# Nanobody design against an Actinomycetota phosphoribulokinase/uridine kinase domain

The surface covered by this nanobody spanned helices, strands and nearby loops of a phosphoribulokinase/uridine kinase domain-containing protein from Actinomycetota. All structures and binding changes described here were predicted by computation, not observed in experiments.

Target sequence: MDLDQLADDLAARVAAAPGRLLVGVVGAPGSGKTTVAKKLVDRLGRRQVSAVRAPMDGFHLADVALRERALLERKGAIETFDAHGYLALLRRIRDERDHDVLAPAFERDLEQPLAGAITVAPEHRVVVTEGNYLLDDAEPWPDVRSALDLVVFVELDDDRRRSRLVERHVKFGKERAAAQAWVDDVDEPNAQRVLARRHLADVVLTR

Starting nanobody: EVQLVESGGGLVQAGGSLRLSCVASGITDPSDILAWYRQPPGNERDWVATIGGIKKNYADSVKGRFTVSRDNAKNTLYLQMNSLEPEDTATYYCWDWDWEIWGQGTLVTVSS

A model of the two together, with the target as the first chain:
């Protein structure tokens, strides 16, 4: 399935039933799931479907919480996210249609979450939420999956994905050796966990 | 979809300065990570600089001479280029890491 076909399908679902659709976009680190999520919202807007992104990465634990748990060196691993807070937000987004629901966003300069950064307004018929662990089987992630109406897995050739991830870290300030080590020791174990659950997605989008 | 348009290129003598602009149109996000690249004649496209919100990173070949900045109110990315050398001659492109899109490029020619 390509992105325009997905946008057509979602537009048809919105036209066919009242309520709000929650669409998950999942993929390994470096797969481009944020790009897919942004482009999907744009394609829906071109079809007159009001949509917004509310990504999982707004639920990273802040550095103070990571330090208290001795998890700073594991930042990005599944246990470094507030999964219950994310689940609560998704349920609010589904149920609370008579006022704005404010979602956090990951602030890239701080490398930490920023509360109240994203507005999910009553008119938004589709909410797109991208994240690594949407299909994971550790509690409470199955409940997160159950809160989503559709999950799209973003697939990229593994060698290309790894290479792009190293280059991204280098261009954002890591020494090349440190970037390679972070990808090998942190990003790739996380990636294998995500890739193992590809078969649970409703749709695969190959980049 | 977001479109990126570069401007400010031209002919300049070695030691001179230029300021490049890249204007984004369409739906944009102030948190997007933006970059400048350049492609010298007959060569591959090389990374020049990256900017997040306020964090900036530069290729070694331009550190101390080039400054990247952004004005989120105008959806504009800038590259201030000082102490230009003939080796800086290239087509300069802006890149949005989140949308994965390129601008059309603007040519900078630095004469001896």

Numbering runs sequentially along each chain and follows no antibody scheme. Each step edited the parent, meaning the best binder up to that point.

## Step 1. Asp32→Glu + Glu100→Asn

The predicted affinity of the Asp32→Glu + Glu100→Asn variant came out far behind the parent's. In CDR1, Asp32 had formed a salt bridge with target Lys38. In CDR3, Glu100 had hydrogen-bonded to target Thr35 and paired with target Arg164 and Arg207.

The variant could not be placed reliably on the target and was dropped. Removing an acid beside two arginines was a plausible cause, but the longer side chain at 32 may also have mattered.

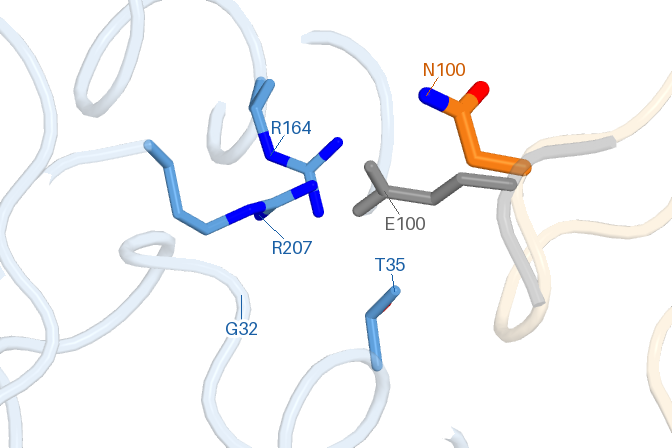
Glu100→Asn near target Thr35, Arg164 and Arg207, with the old side chain in gray, the new one in orange and target residues in blue. These views use one predicted model apiece and draw its polar contacts as dashes; some don't hold up in repeat predictions, and the text doesn't count them.

## Step 2. Gly52→Val + Ile54→Arg

With Gly52→Val + Ile54→Arg, the binder's modelled hold on the target tightened. Gly52 in CDR2 had only grazed target Asp109, whereas valine rested against target Arg108 and Phe172. Arg54 kept isoleucine's backbone hydrogen bond and packing with Asp109. Binder Thr50 lost its contact with Phe172, and binder Gly53 its bond to Asp109.

The added nonpolar surface at 52 may have outweighed those losses, although neither edit was tested alone. Both were carried forward.

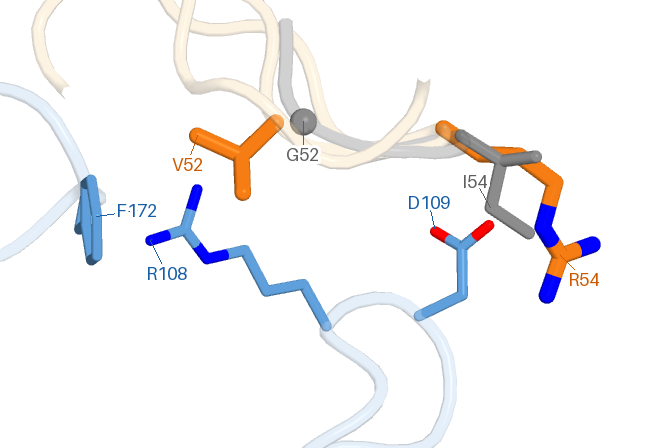
Gly52→Val + Ile54→Arg beside target Arg108, Asp109 and Phe172.

## Step 3. Asp29→Phe + Asn57→Tyr

Asp29→Phe + Asn57→Tyr lowered the computed affinity. Phe29 gave up a CDR1 salt bridge to target Lys38 and found no lasting partner. In CDR2, Tyr57 traded a hydrogen bond to the backbone of target Lys171 for packing on target Phe172 and Gly173. Binder Glu1 also lost its contacts.

New interactions, including a bridge from binder Asp98 to Lys38, apparently did not repay the lost polar ones. The parent stayed.

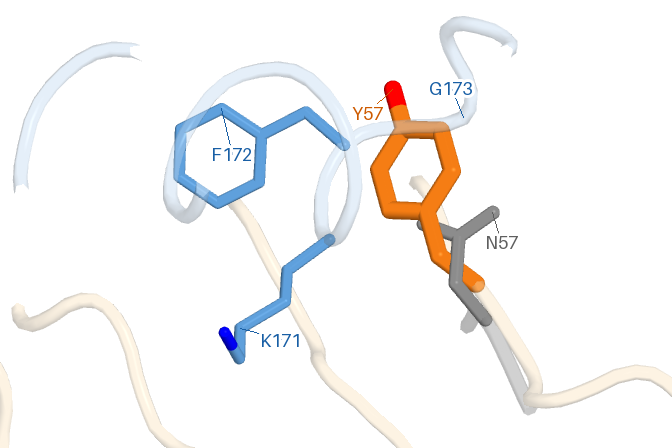
Asn57→Tyr with target Lys171, Phe172 and Gly173.

## Step 4. Glu100→Tyr

As a variant of the parent, Glu100→Tyr was predicted to be a much weaker binder, and it was discarded. No dependable bound structure emerged, so tyrosine's contacts were unknown. This single edit did show that position 100 was sensitive, probably because a bulky neutral ring could not replace a carboxylate paired with target Arg164 and Arg207.

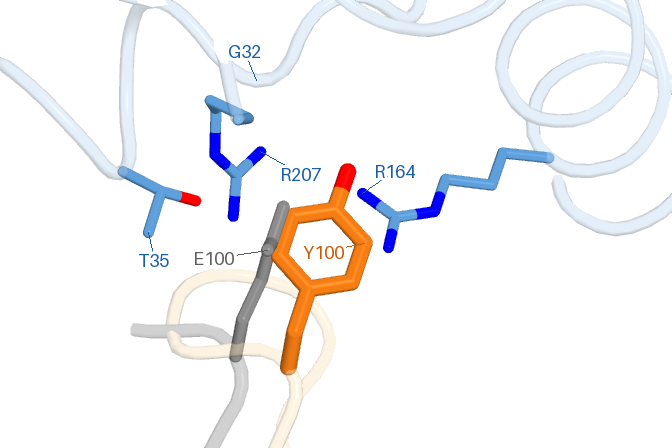
Glu100→Tyr with target Thr35, Arg164 and Arg207.

## Step 5. Trp97→Glu

In complex with the target, the Trp97→Glu variant was predicted to bind more favorably than the parent. The CDR3 tryptophan had lain against target Arg168 and Lys171, and glutamate formed salt bridges with both. Binder Thr50 and Asn57 also gained packing on Lys171. Matching the charge of this basic pair seemed more useful than covering it with an aromatic ring. The edit was kept.

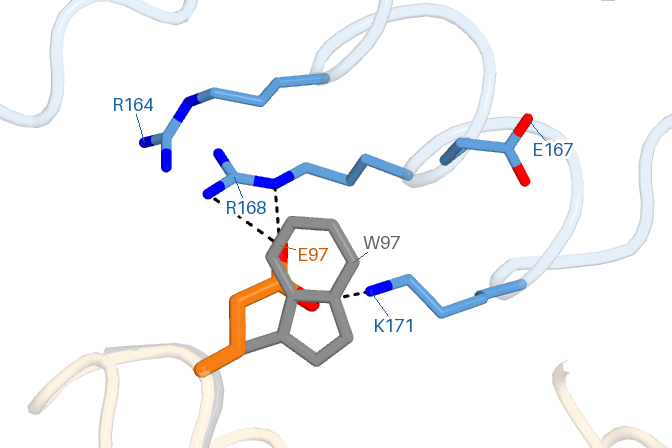
Trp97→Glu among target Arg164, Glu167, Arg168 and Lys171.

## Step 6. Ile33→Val

Set against the parent, Ile33→Val came out about even in predicted affinity. Both side chains packed from CDR1 against target Arg108 and Phe172, suggesting that isoleucine's extra carbon added little. The parent retained Ile33.

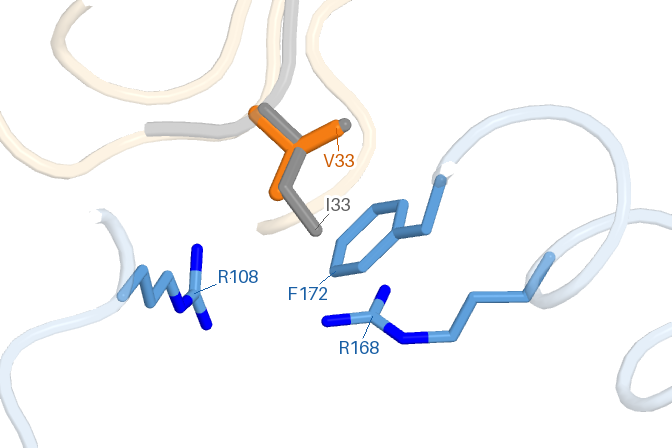
Ile33→Val beside target Arg108, Arg168 and Phe172.

## Step 7. Thr28→Leu + Ser31→Asn

With Thr28→Leu + Ser31→Asn, the predicted grip on the target grew firmer. Position 28 had no persistent target contact before or after. Asn31 kept serine's backbone hydrogen bond to target Arg108, packed against that residue, and added hydrogen bonds to the target backbone at Phe106 and Arg108. Binder Asp98 lost a bridge to target Lys38.

An amide suits exposed backbone groups, making Asn31 the likelier contributor, though its effect was not isolated. Both CDR1 edits entered the parent.

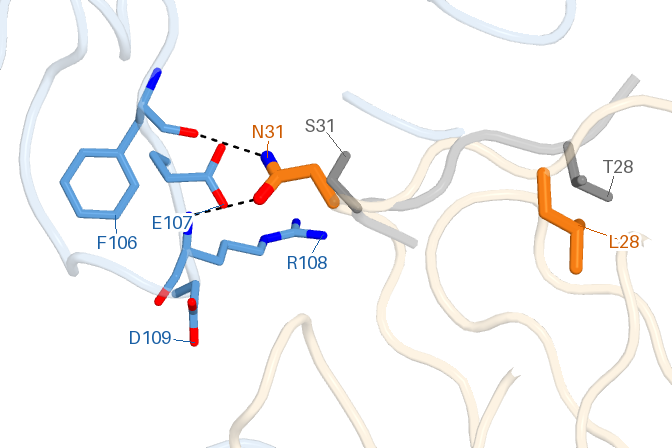
Thr28→Leu + Ser31→Asn with target Phe106, Glu107, Arg108 and Asp109.

## Step 8. Asn31→Gly + Glu100→Tyr

Asn31→Gly + Glu100→Tyr reduced the expected affinity and was not kept. Gly31 retained only the backbone bond to target Arg108. Tyr100 hydrogen-bonded to and leaned on target Arg164, but both salt bridges and the contact with target Thr35 disappeared. Tyrosine could be accommodated here, yet the outcome agreed with step 4 in favoring the acid. Losing the amide at 31 may have added to the cost.

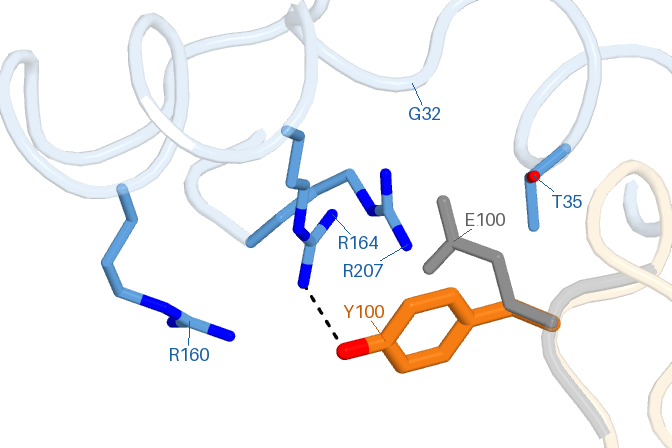
Glu100→Tyr near target Thr35, Arg160, Arg164 and Arg207.

## Step 9. Asn31→Glu + Asn57→Leu

Asn31→Glu + Asn57→Leu made a weaker binder in the predictions. Glu31 still hydrogen-bonded to target Arg108, but lost the bond to target Phe106 and brought its charge close to target Glu107. Leu57 packed on target Phe172 without asparagine's bond to the backbone of target Lys171. Either repulsion or the missing hydrogen bonds could explain the decline. Both asparagines remained in the parent.

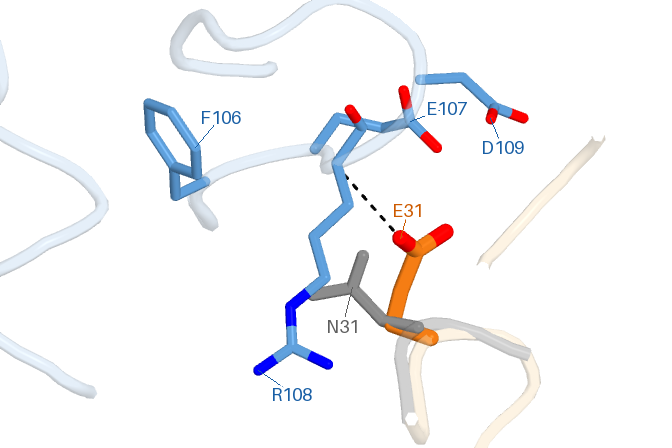
Asn31→Glu alongside target Phe106, Glu107, Arg108 and Asp109.

## Step 10. Asn31→Ile + Ile33→Asp

The Asn31→Ile + Ile33→Asp variant was computed to bind less favorably than the parent and was set aside. Ile31 had no stable target contact. Asp33 gained a salt bridge to target Arg108 but gave up packing on it and on target Phe172. Binder Asp98 also replaced Asp32 as a partner of target Lys38. The new charge pairing apparently could not offset the lost packing and hydrogen bonds.

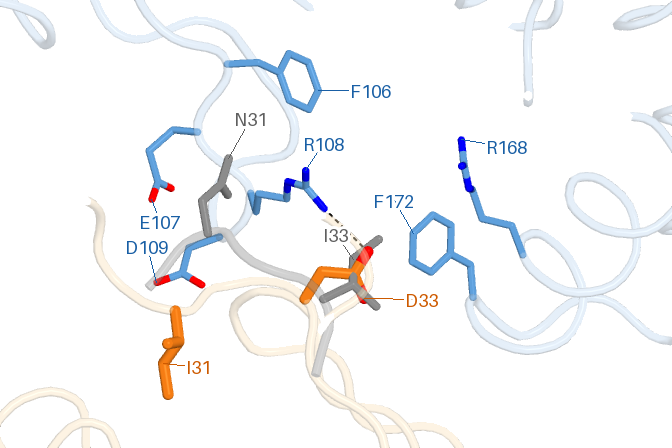
Asn31→Ile + Ile33→Asp with target Phe106, Arg108, Arg168 and Phe172.

## Step 11. Arg54→His

The computed affinity of Arg54→His was roughly level with the parent's. By this stage Arg54 formed a salt bridge with target Asp109. Histidine substituted a hydrogen bond and preserved the backbone bond, so a full positive charge seemed unnecessary here. Arg54 stayed.

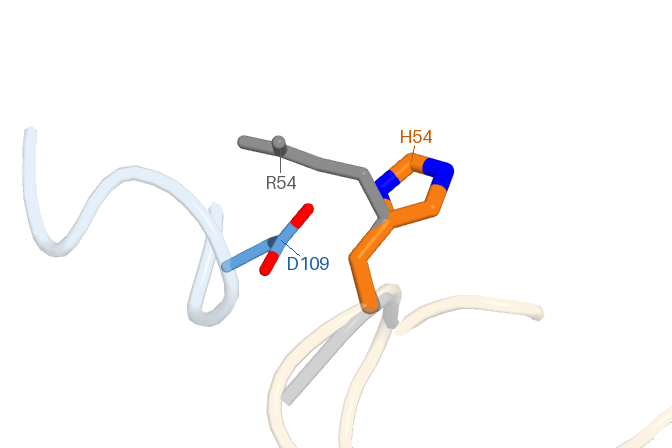
Arg54→His next to target Asp109.

## Step 12. Glu97→Tyr

With Glu97→Tyr, the binder's predicted hold loosened. Tyrosine lay against target Lys171 in place of the salt bridges to that residue and target Arg168. Binder Tyr37 also lost its hydrogen bond to Lys171. As in step 5, the basic pair appeared to prefer an acid to an aromatic ring, and Glu97 was retained.

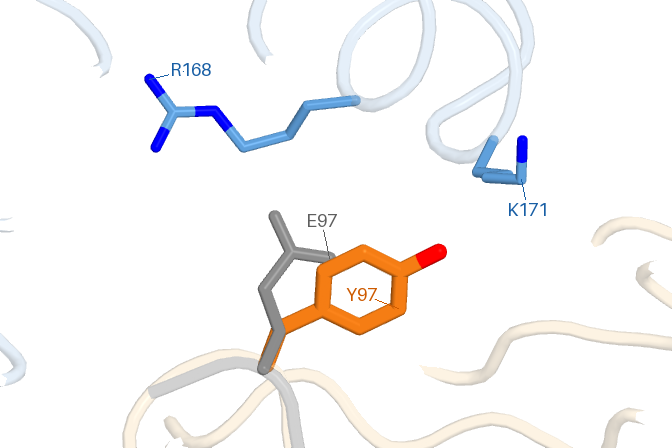
Glu97→Tyr beside target Arg168 and Lys171.

## Step 13. Thr50→Asp + Asp98→Glu

Thr50→Asp + Asp98→Glu sharply lowered the modelled affinity. Asp50 packed on target Lys171, which threonine had only brushed, but formed no salt bridge. Glu98 kept its contacts with target Thr35 and Lys38 while its bridge switched from target Arg108 to Arg168. Binder Asn31 and Ile33 each lost a contact with Arg108 too.

The longer acid may have disturbed the network around that arginine, although a penalty from Asp50 could not be excluded. Neither edit was kept.

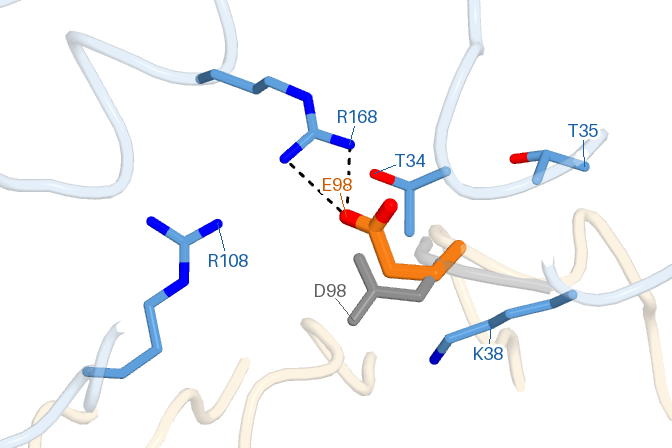
Asp98→Glu among target Thr35, Lys38, Arg108 and Arg168.

## Step 14. Thr50→Ile + Glu100→Asp

Thr50→Ile + Glu100→Asp was predicted to bind about as well as the parent, which remained in place. Ile50 packed on target Lys171 and Phe172. The shorter Asp100 still paired with target Arg207 but no longer engaged target Thr35 or Arg164, and binder Glu97 lost its bridge to Lys171. Better packing may have balanced these losses, or each edit may have mattered little.

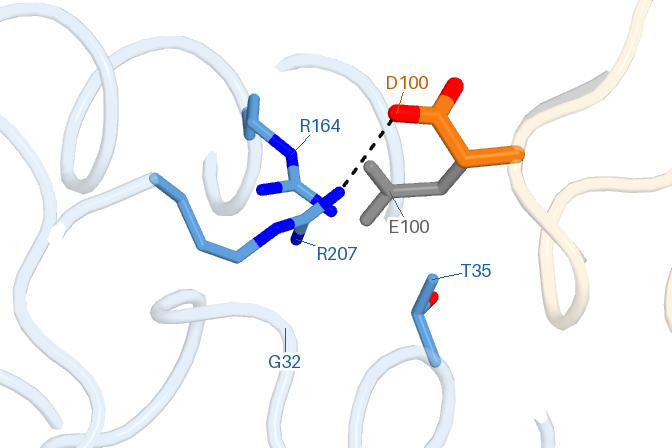
Glu100→Asp with target Thr35, Arg164 and Arg207.

## Step 15. Asp32→Phe

In simulations, the Asp32→Phe variant was predicted to bind less favorably than the parent, and it was dropped. The salt bridge from position 32 to target Lys38 vanished, and the ring never settled against the target. Binder Asp98 picked up a bridge to Lys38, which apparently did not make up the difference.

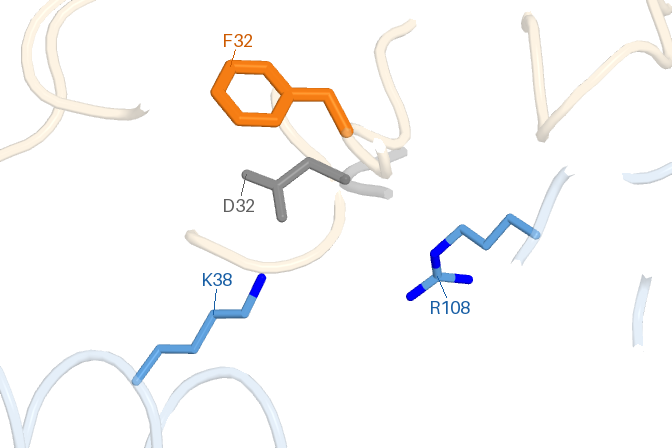
Asp32→Phe near target Lys38 and Arg108.

## The final design and what the target favored

The best design was the parent formed in step 7, carrying Thr28→Leu + Ser31→Asn + Gly52→Val + Ile54→Arg + Trp97→Glu. It was predicted to bind far better than the starting nanobody, with a confidently modelled interface.

Final nanobody: EVQLVESGGGLVQAGGSLRLSCVASGILDPNDILAWYRQPPGNERDWVATIVGRKKNYADSVKGRFTVSRDNAKNTLYLQMNSLEPEDTATYYCWDEDWEIWGQGTLVTVSS

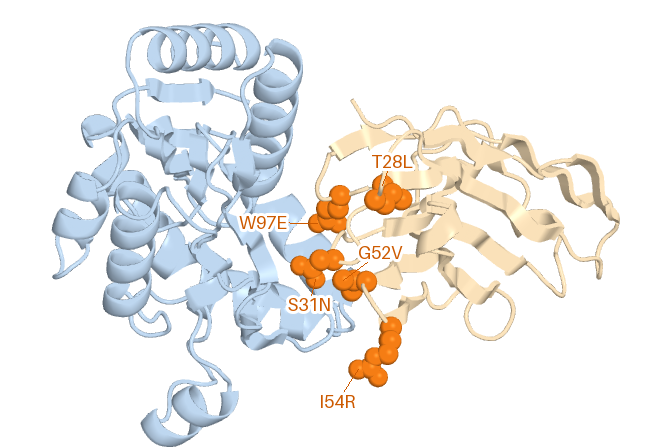
The final complex, with the target in pale blue, the binder in pale orange and side chains that differ from the start as orange spheres.

The predictions favored binder acids facing the target's basic residues: Asp29 and Asp32 at Lys38, Glu97 at Arg168 and Lys171, Asp98 at Arg108, and Glu100 at Arg164 and Arg207. The better designs also placed branched nonpolar side chains at binder positions 33 and 52 against target Arg108 and Phe172, and asparagines at 31 and 57 against the target backbone. Arginine and histidine served about equally at binder position 54, opposite target Asp109.

The predictions argued most directly against aromatic replacements for the acids at binder positions 32, 97 and 100. Paired edits gave less certain warnings against adding acids at 31, 33 or 50, lengthening Asp32 or Asp98, and replacing Asp29 or either asparagine with a hydrophobic residue.